# Reshaping a minibinder against an ABM domain-containing protein

The surface covered by this binder lay mostly along one helix of an ABM domain-containing protein from a Chloroflexota bacterium, where positively charged arginines flanked a patch of largely nonpolar side chains. The 73-residue minibinder met it with two helices and their connecting loop. All structures and binding effects described here, however plausible, were predicted rather than measured.

Target sequence: MIVRALRLRVARPRVATFNALMRRQLALMREQPGLIYVRLARRILGDGGEEAILFEEWADADSLYAWVGPRLTEPRLVAGARELTEEIAVAHYEMLPEEGERDDAVDDQLPADVATPEFEGRAPGG

Starting binder: SKEEEVKEIVEDVEAAFNASEPNADAEDIELMEDLINIVADLLEKYGGEDPDLRKFIEDKLKEMKRKLKEVKQ

Each design was made from, and compared with, the best one so far, called the incumbent.

## 1. Asp12 to Asn, Ser20 to His

Replacing binder Asp12 with Asn and Ser20 with His was predicted to weaken binding greatly. In the first helix, Asp12 had formed a salt bridge with target Arg14 and rested against target Leu84, while Ser20 had no lasting partner. Neutral Asn cannot keep that charge pairing, a possible cause, but the variant could not be placed reliably on the target. The starting binder remained the incumbent.

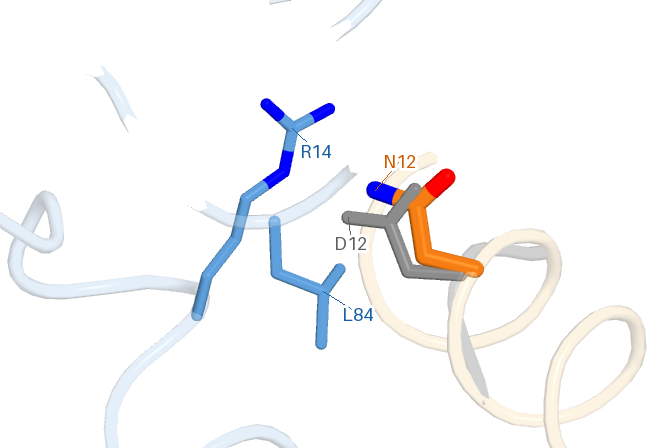
Asp12 to Asn, overlaid on the earlier pose near target Arg14 and Leu84, with the old side chain gray, the new one orange and target residues blue. These views use one predicted model apiece and draw its polar contacts as dashes; the discussion ignores those that don't recur across predictions.

## 2. Ile9 to Ser, Asp12 to Asn

Ile9 to Ser with Asp12 to Asn was strongly disfavored by the calculation. Binder Ile9, in the first helix, had lain against the ring of target Pro13. No dependable arrangement emerged, perhaps because small, polar Ser gave up that hydrophobic contact while Asn removed a charge.

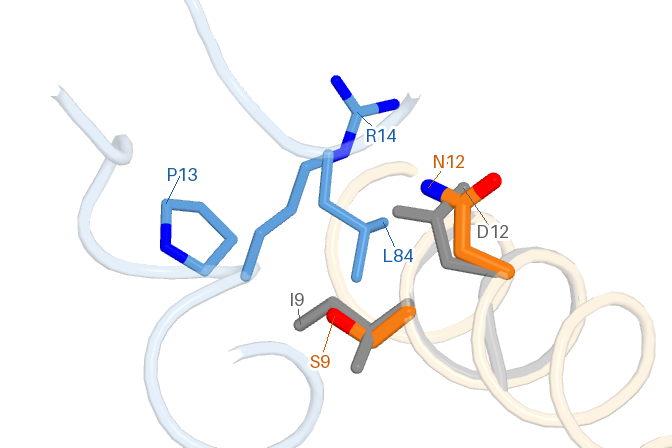
Ile9 to Ser and Asp12 to Asn, overlaid on the earlier pose beside target Pro13, Arg14 and Leu84.

## 3. Asp25 to His, Ile38 to Leu

The design carrying Asp25 to His and Ile38 to Leu scored far below the incumbent. Asp25, in the binder's loop, had paired with target Arg24, and Ile38, in the second helix, had touched target Ala16. The new contacts were uncertain, so either the lost charge or Leu's different branching could have been responsible.

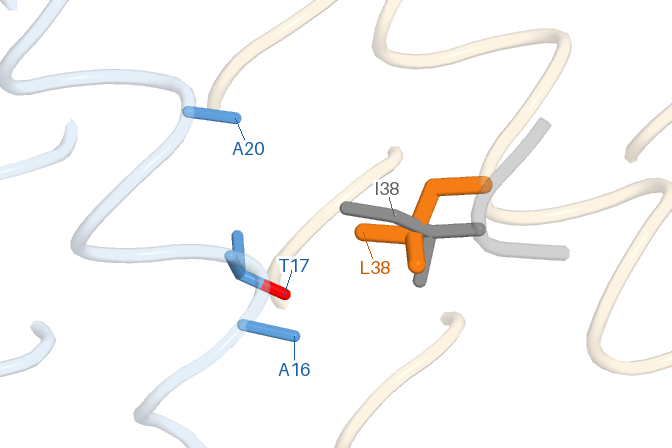
Ile38 to Leu beside target Ala16, Thr17 and Ala20.

## 4. Glu27 to Leu, Leu35 to Met

For Glu27 to Leu with Leu35 to Met, the predicted effect was sharply negative. In the binder's second helix, Glu27 had leaned on target Arg24 and Ala27, while Leu35 only grazed target Thr17 and Ala20. An acid may suit the neighborhood of an arginine better than Leu does, but no trustworthy structure was available to support that reading.

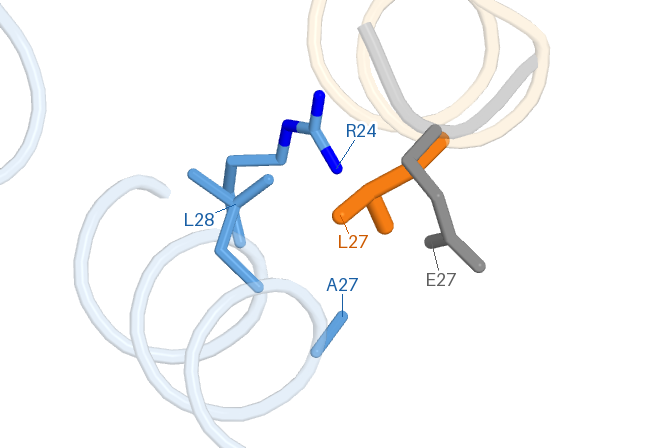
Glu27 to Leu, superimposed on the earlier pose near target Arg24, Ala27 and Leu28.

## 5. Ser20 to His, Glu21 to Ala

Together, Ser20 to His and Glu21 to Ala were predicted to strengthen binding greatly. Neither first-helix position had engaged the target consistently. His20 now nestled against Val78 and Ala79 in a target loop and formed a hydrogen bond to the Ala79 backbone, while Ala21 still had no steady partner.

Histidine reaches farther than serine and offers both a flat surface and hydrogen-bonding nitrogens, which plausibly suited this loop. Ala21 may also have helped, for example by supporting the helix, and the two effects were not separated. His20 had also appeared in design 1, so it evidently could not secure a gain alongside Asn12. This design became the incumbent, carrying His20 and Ala21 forward.

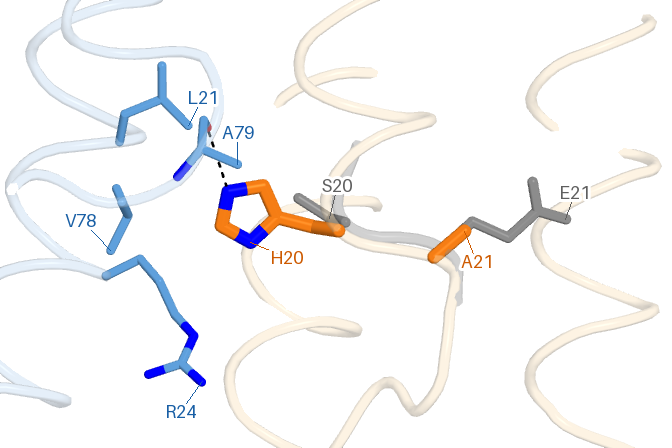
Ser20 to His and Glu21 to Ala, with target Leu21, Arg24, Val78 and Ala79.

## 6. Ile9 to Val, Asp28 to Leu

Combining Ile9 to Val with Asp28 to Leu was predicted to destabilize the complex severely. Val shortened the side chain that had met target Pro13, and Leu removed a second-helix acid that had paired with target Arg24. Either loss could have mattered, and the binder's position was left unresolved.

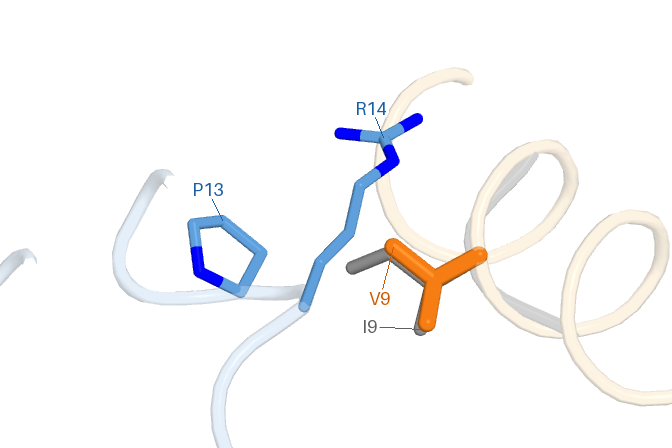
Ile9 to Val, overlaid on the earlier pose beside target Pro13 and Arg14.

## 7. Glu27 to Leu, Ile38 to Thr

With Glu27 changed to Leu and Ile38 to Thr, the design scored far below the incumbent. The incumbent's Ile38 rested on target Ala16 and Thr17, and Thr offers less nonpolar surface for that role. Leu27 again removed an acid beside target Arg24. Without a reliable model of the complex, neither could be singled out.

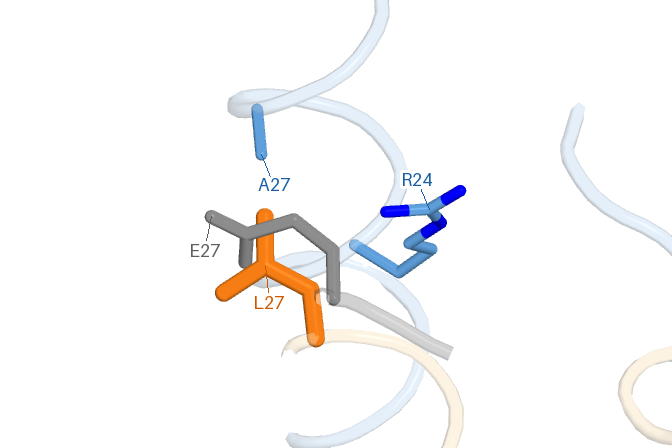
Glu27 to Leu next to target Arg24 and Ala27.

## 8. Ile9 to Ser

On its own, Ile9 to Ser was heavily disfavored by the calculation. With the side chain that had covered target Pro13 cut back, the binder found no convincing placement. This isolated replacement suggested that the proline ring needs a sizable nonpolar partner, consistent with designs 2 and 6.

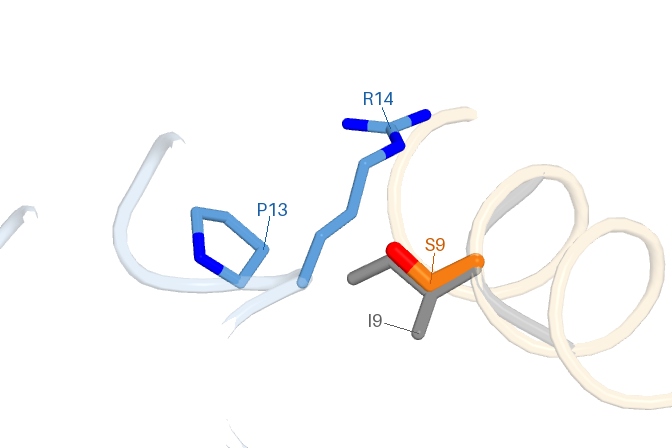
Ile9 to Ser, superimposed on the earlier pose near target Pro13 and Arg14.

## 9. Ala16 to Phe, Glu27 to Val

Changing binder Ala16 to Phe and Glu27 to Val had a strongly negative predicted effect. The first-helix alanine had fitted against target Leu21, where an aromatic ring may have been too bulky. Val, meanwhile, removed the charge near target Arg24 and is a poorer helix former. Both explanations stayed tentative because the bound geometry was uncertain.

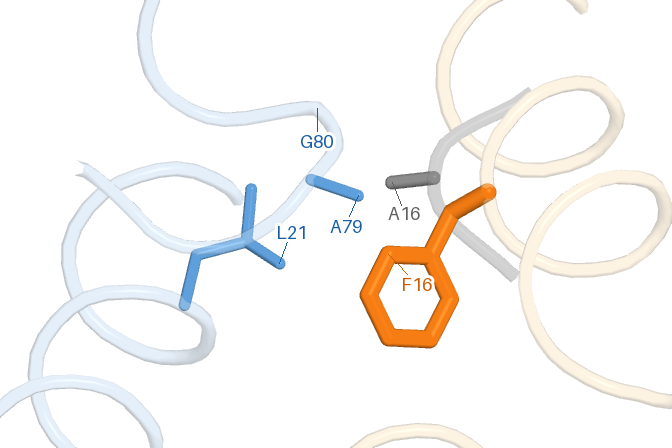
Binder Ala16 to Phe, overlaid on the earlier pose near target Leu21, Ala79 and Gly80.

## 10. His20 to Val, Ile38 to Phe

His20 to Val plus Ile38 to Phe was predicted to weaken binding substantially. Val's side chain cannot reproduce the hydrogen bond to target Ala79, and Phe may have crowded target Ala16 and Thr17. The calculation gave no firm picture of the new contacts.

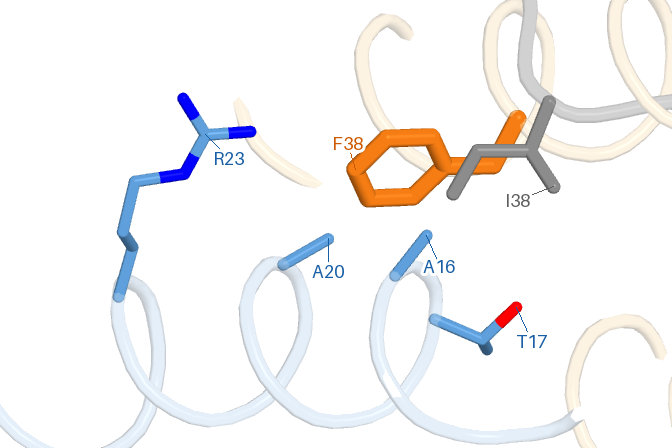
Ile38 to Phe among target Ala16, Thr17, Ala20 and Arg23.

## 11. Ala19 to Arg, Leu31 to Phe

Ala19 to Arg and Leu31 to Phe together scored far below the incumbent. Binder Ala19, in the first helix, had only brushed target Ala79, whereas Leu31, in the second, sat among target Ala20, Leu21 and Arg24. Phe might have overfilled that site, and Arg added positive charge near an arginine-rich surface, but no credible binding mode emerged to test either idea.

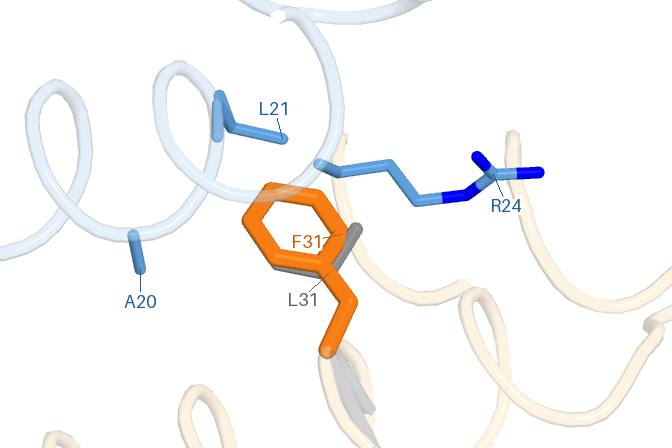
Leu31 to Phe, overlaid on the earlier pose beside target Ala20, Leu21 and Arg24.

## 12. Asp12 to Ser

The single replacement Asp12 to Ser was predicted to destabilize the complex greatly. Asp had formed a salt bridge with target Arg14 and pressed against target Leu84, but Ser scarcely reached either. Since the similarly sized but neutral Asn also featured in two disfavored designs, the negative charge probably mattered.

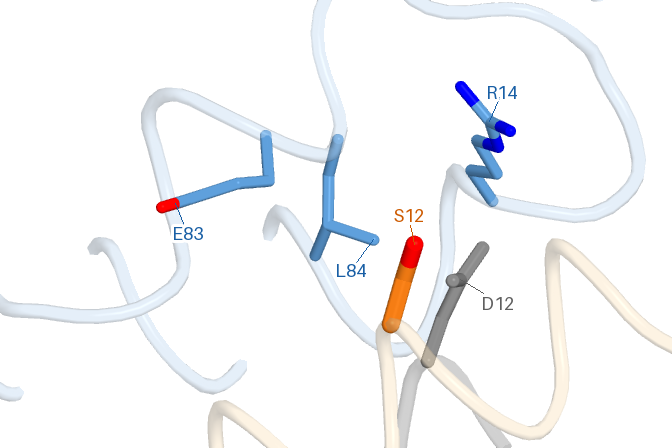
Asp12 to Ser with target Arg14, Glu83 and Leu84.

## 13. Glu8 to Lys, Leu31 to Phe

Pairing Glu8 to Lys with Leu31 to Phe was strongly disfavored by the calculation. In the incumbent's first helix, Glu8 gave target Arg14 a second salt bridge, so Lys could have turned attraction into repulsion. The new interface was undetermined, and Phe31, shared with design 11, was again a suspect.

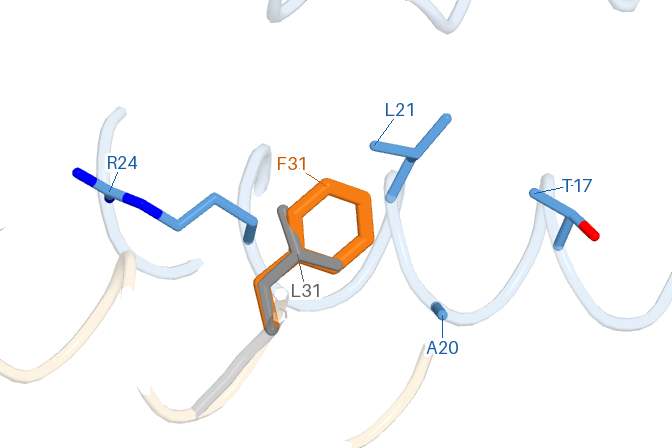
Leu31 to Phe, superimposed on the earlier pose among target Thr17, Ala20, Leu21 and Arg24.

## 14. Glu8 to Met, Leu35 to Lys

For Glu8 to Met with Leu35 to Lys, the predicted effect was large and negative. Met could not keep the salt bridge to target Arg14, and Lys may have partly buried a charge where Leu35 had skimmed target Thr17 and Ala20. The variant's own contacts could not be established.

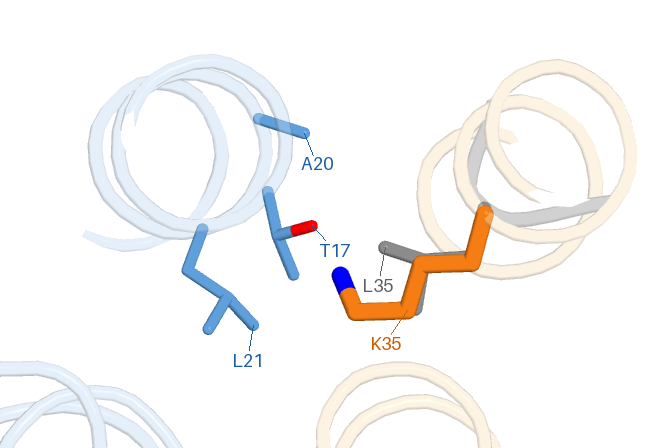
Leu35 to Lys, overlaid on the earlier pose near target Thr17, Ala20 and Leu21.

## 15. Ile38 to Ala

Ile38 to Ala alone scored far below the incumbent. Where Ile had covered target Ala16 and Thr17, Ala made only glancing contact with Thr17. Elsewhere, binder Glu27 gained a salt bridge to target Arg24, while binder Asp12 lost its packing against target Leu84. The extra charge pair apparently could not make up for the lost packing.

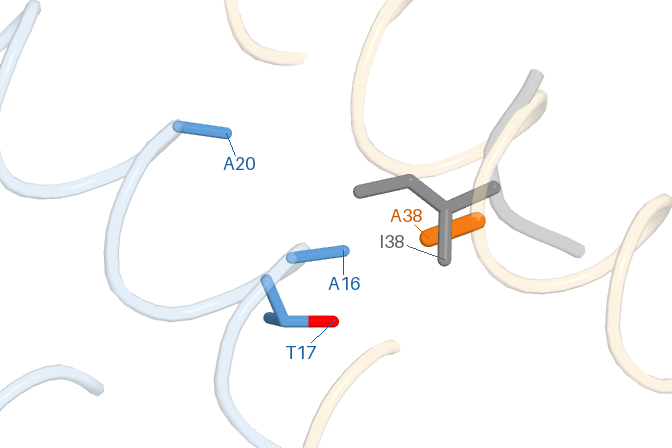
Ile38 to Ala facing target Ala16, Thr17 and Ala20.

## 16. Val13 to Ala

Replacing Val13 with Ala was predicted to stabilize the complex. In the binder's first helix, Val13 had pressed on target Thr17, which Ala hardly touched, and binder Glu5 newly settled against target Pro13. Less contact at position 13 does not itself explain a gain. Alanine's small size and preference for helices may have let this helix seat better. This design became the incumbent.

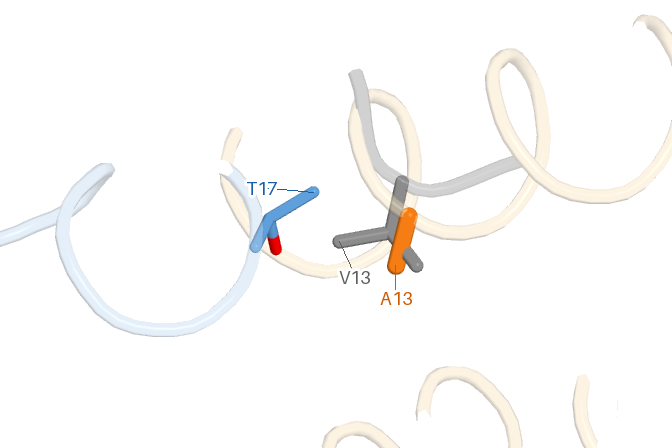
Val13 to Ala opposite target Thr17.

## What the target wants from a binder

The best design overall combined Ser20 to His, Glu21 to Ala and Val13 to Ala. It scored far above the starting binder, and its interface was predicted with confidence.

Final binder: SKEEEVKEIVEDAEAAFNAHAPNADAEDIELMEDLINIVADLLEKYGGEDPDLRKFIEDKLKEMKRKLKEVKQ

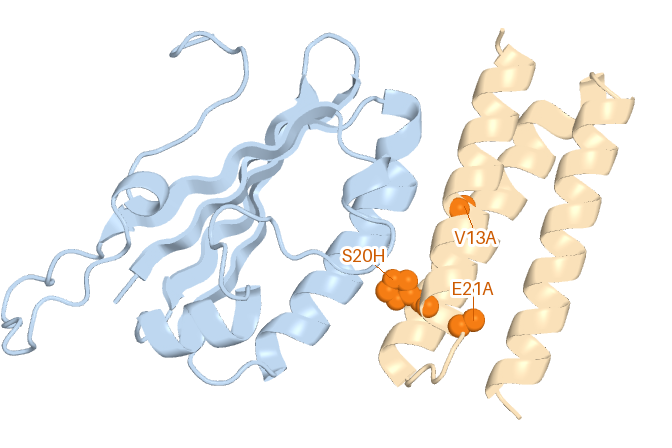
The whole final complex, with the target pale blue, the binder pale orange and the side chains that differ from the start as orange spheres.

The predictions favored acidic binder residues facing the target's arginines: Glu8 and Asp12 at Arg14, Asp25 and Asp28 at Arg24 with Glu27 alongside, and Asp34 at Arg23. Of these, only Asp12 was tested alone, and Asp34 was never varied.

They also favored aliphatic side chains along the target helix, with binder Ile9 on target Pro13, Leu31 among target Ala20, Leu21 and Arg24, and Ile38 on target Ala16. The preferred binder had small alanines at positions 13 and 16, and a histidine at 20 able to both pack against and hydrogen-bond to the target loop.

The clearest things to avoid, by these predictions, were cutting Ile9 or Ile38 down to a small residue and giving up the acid at position 12. Aromatic bulk at binder positions 16, 31 or 38 and positive charge at 8, 19 or 35 also appeared only in disfavored designs, though always alongside a second replacement.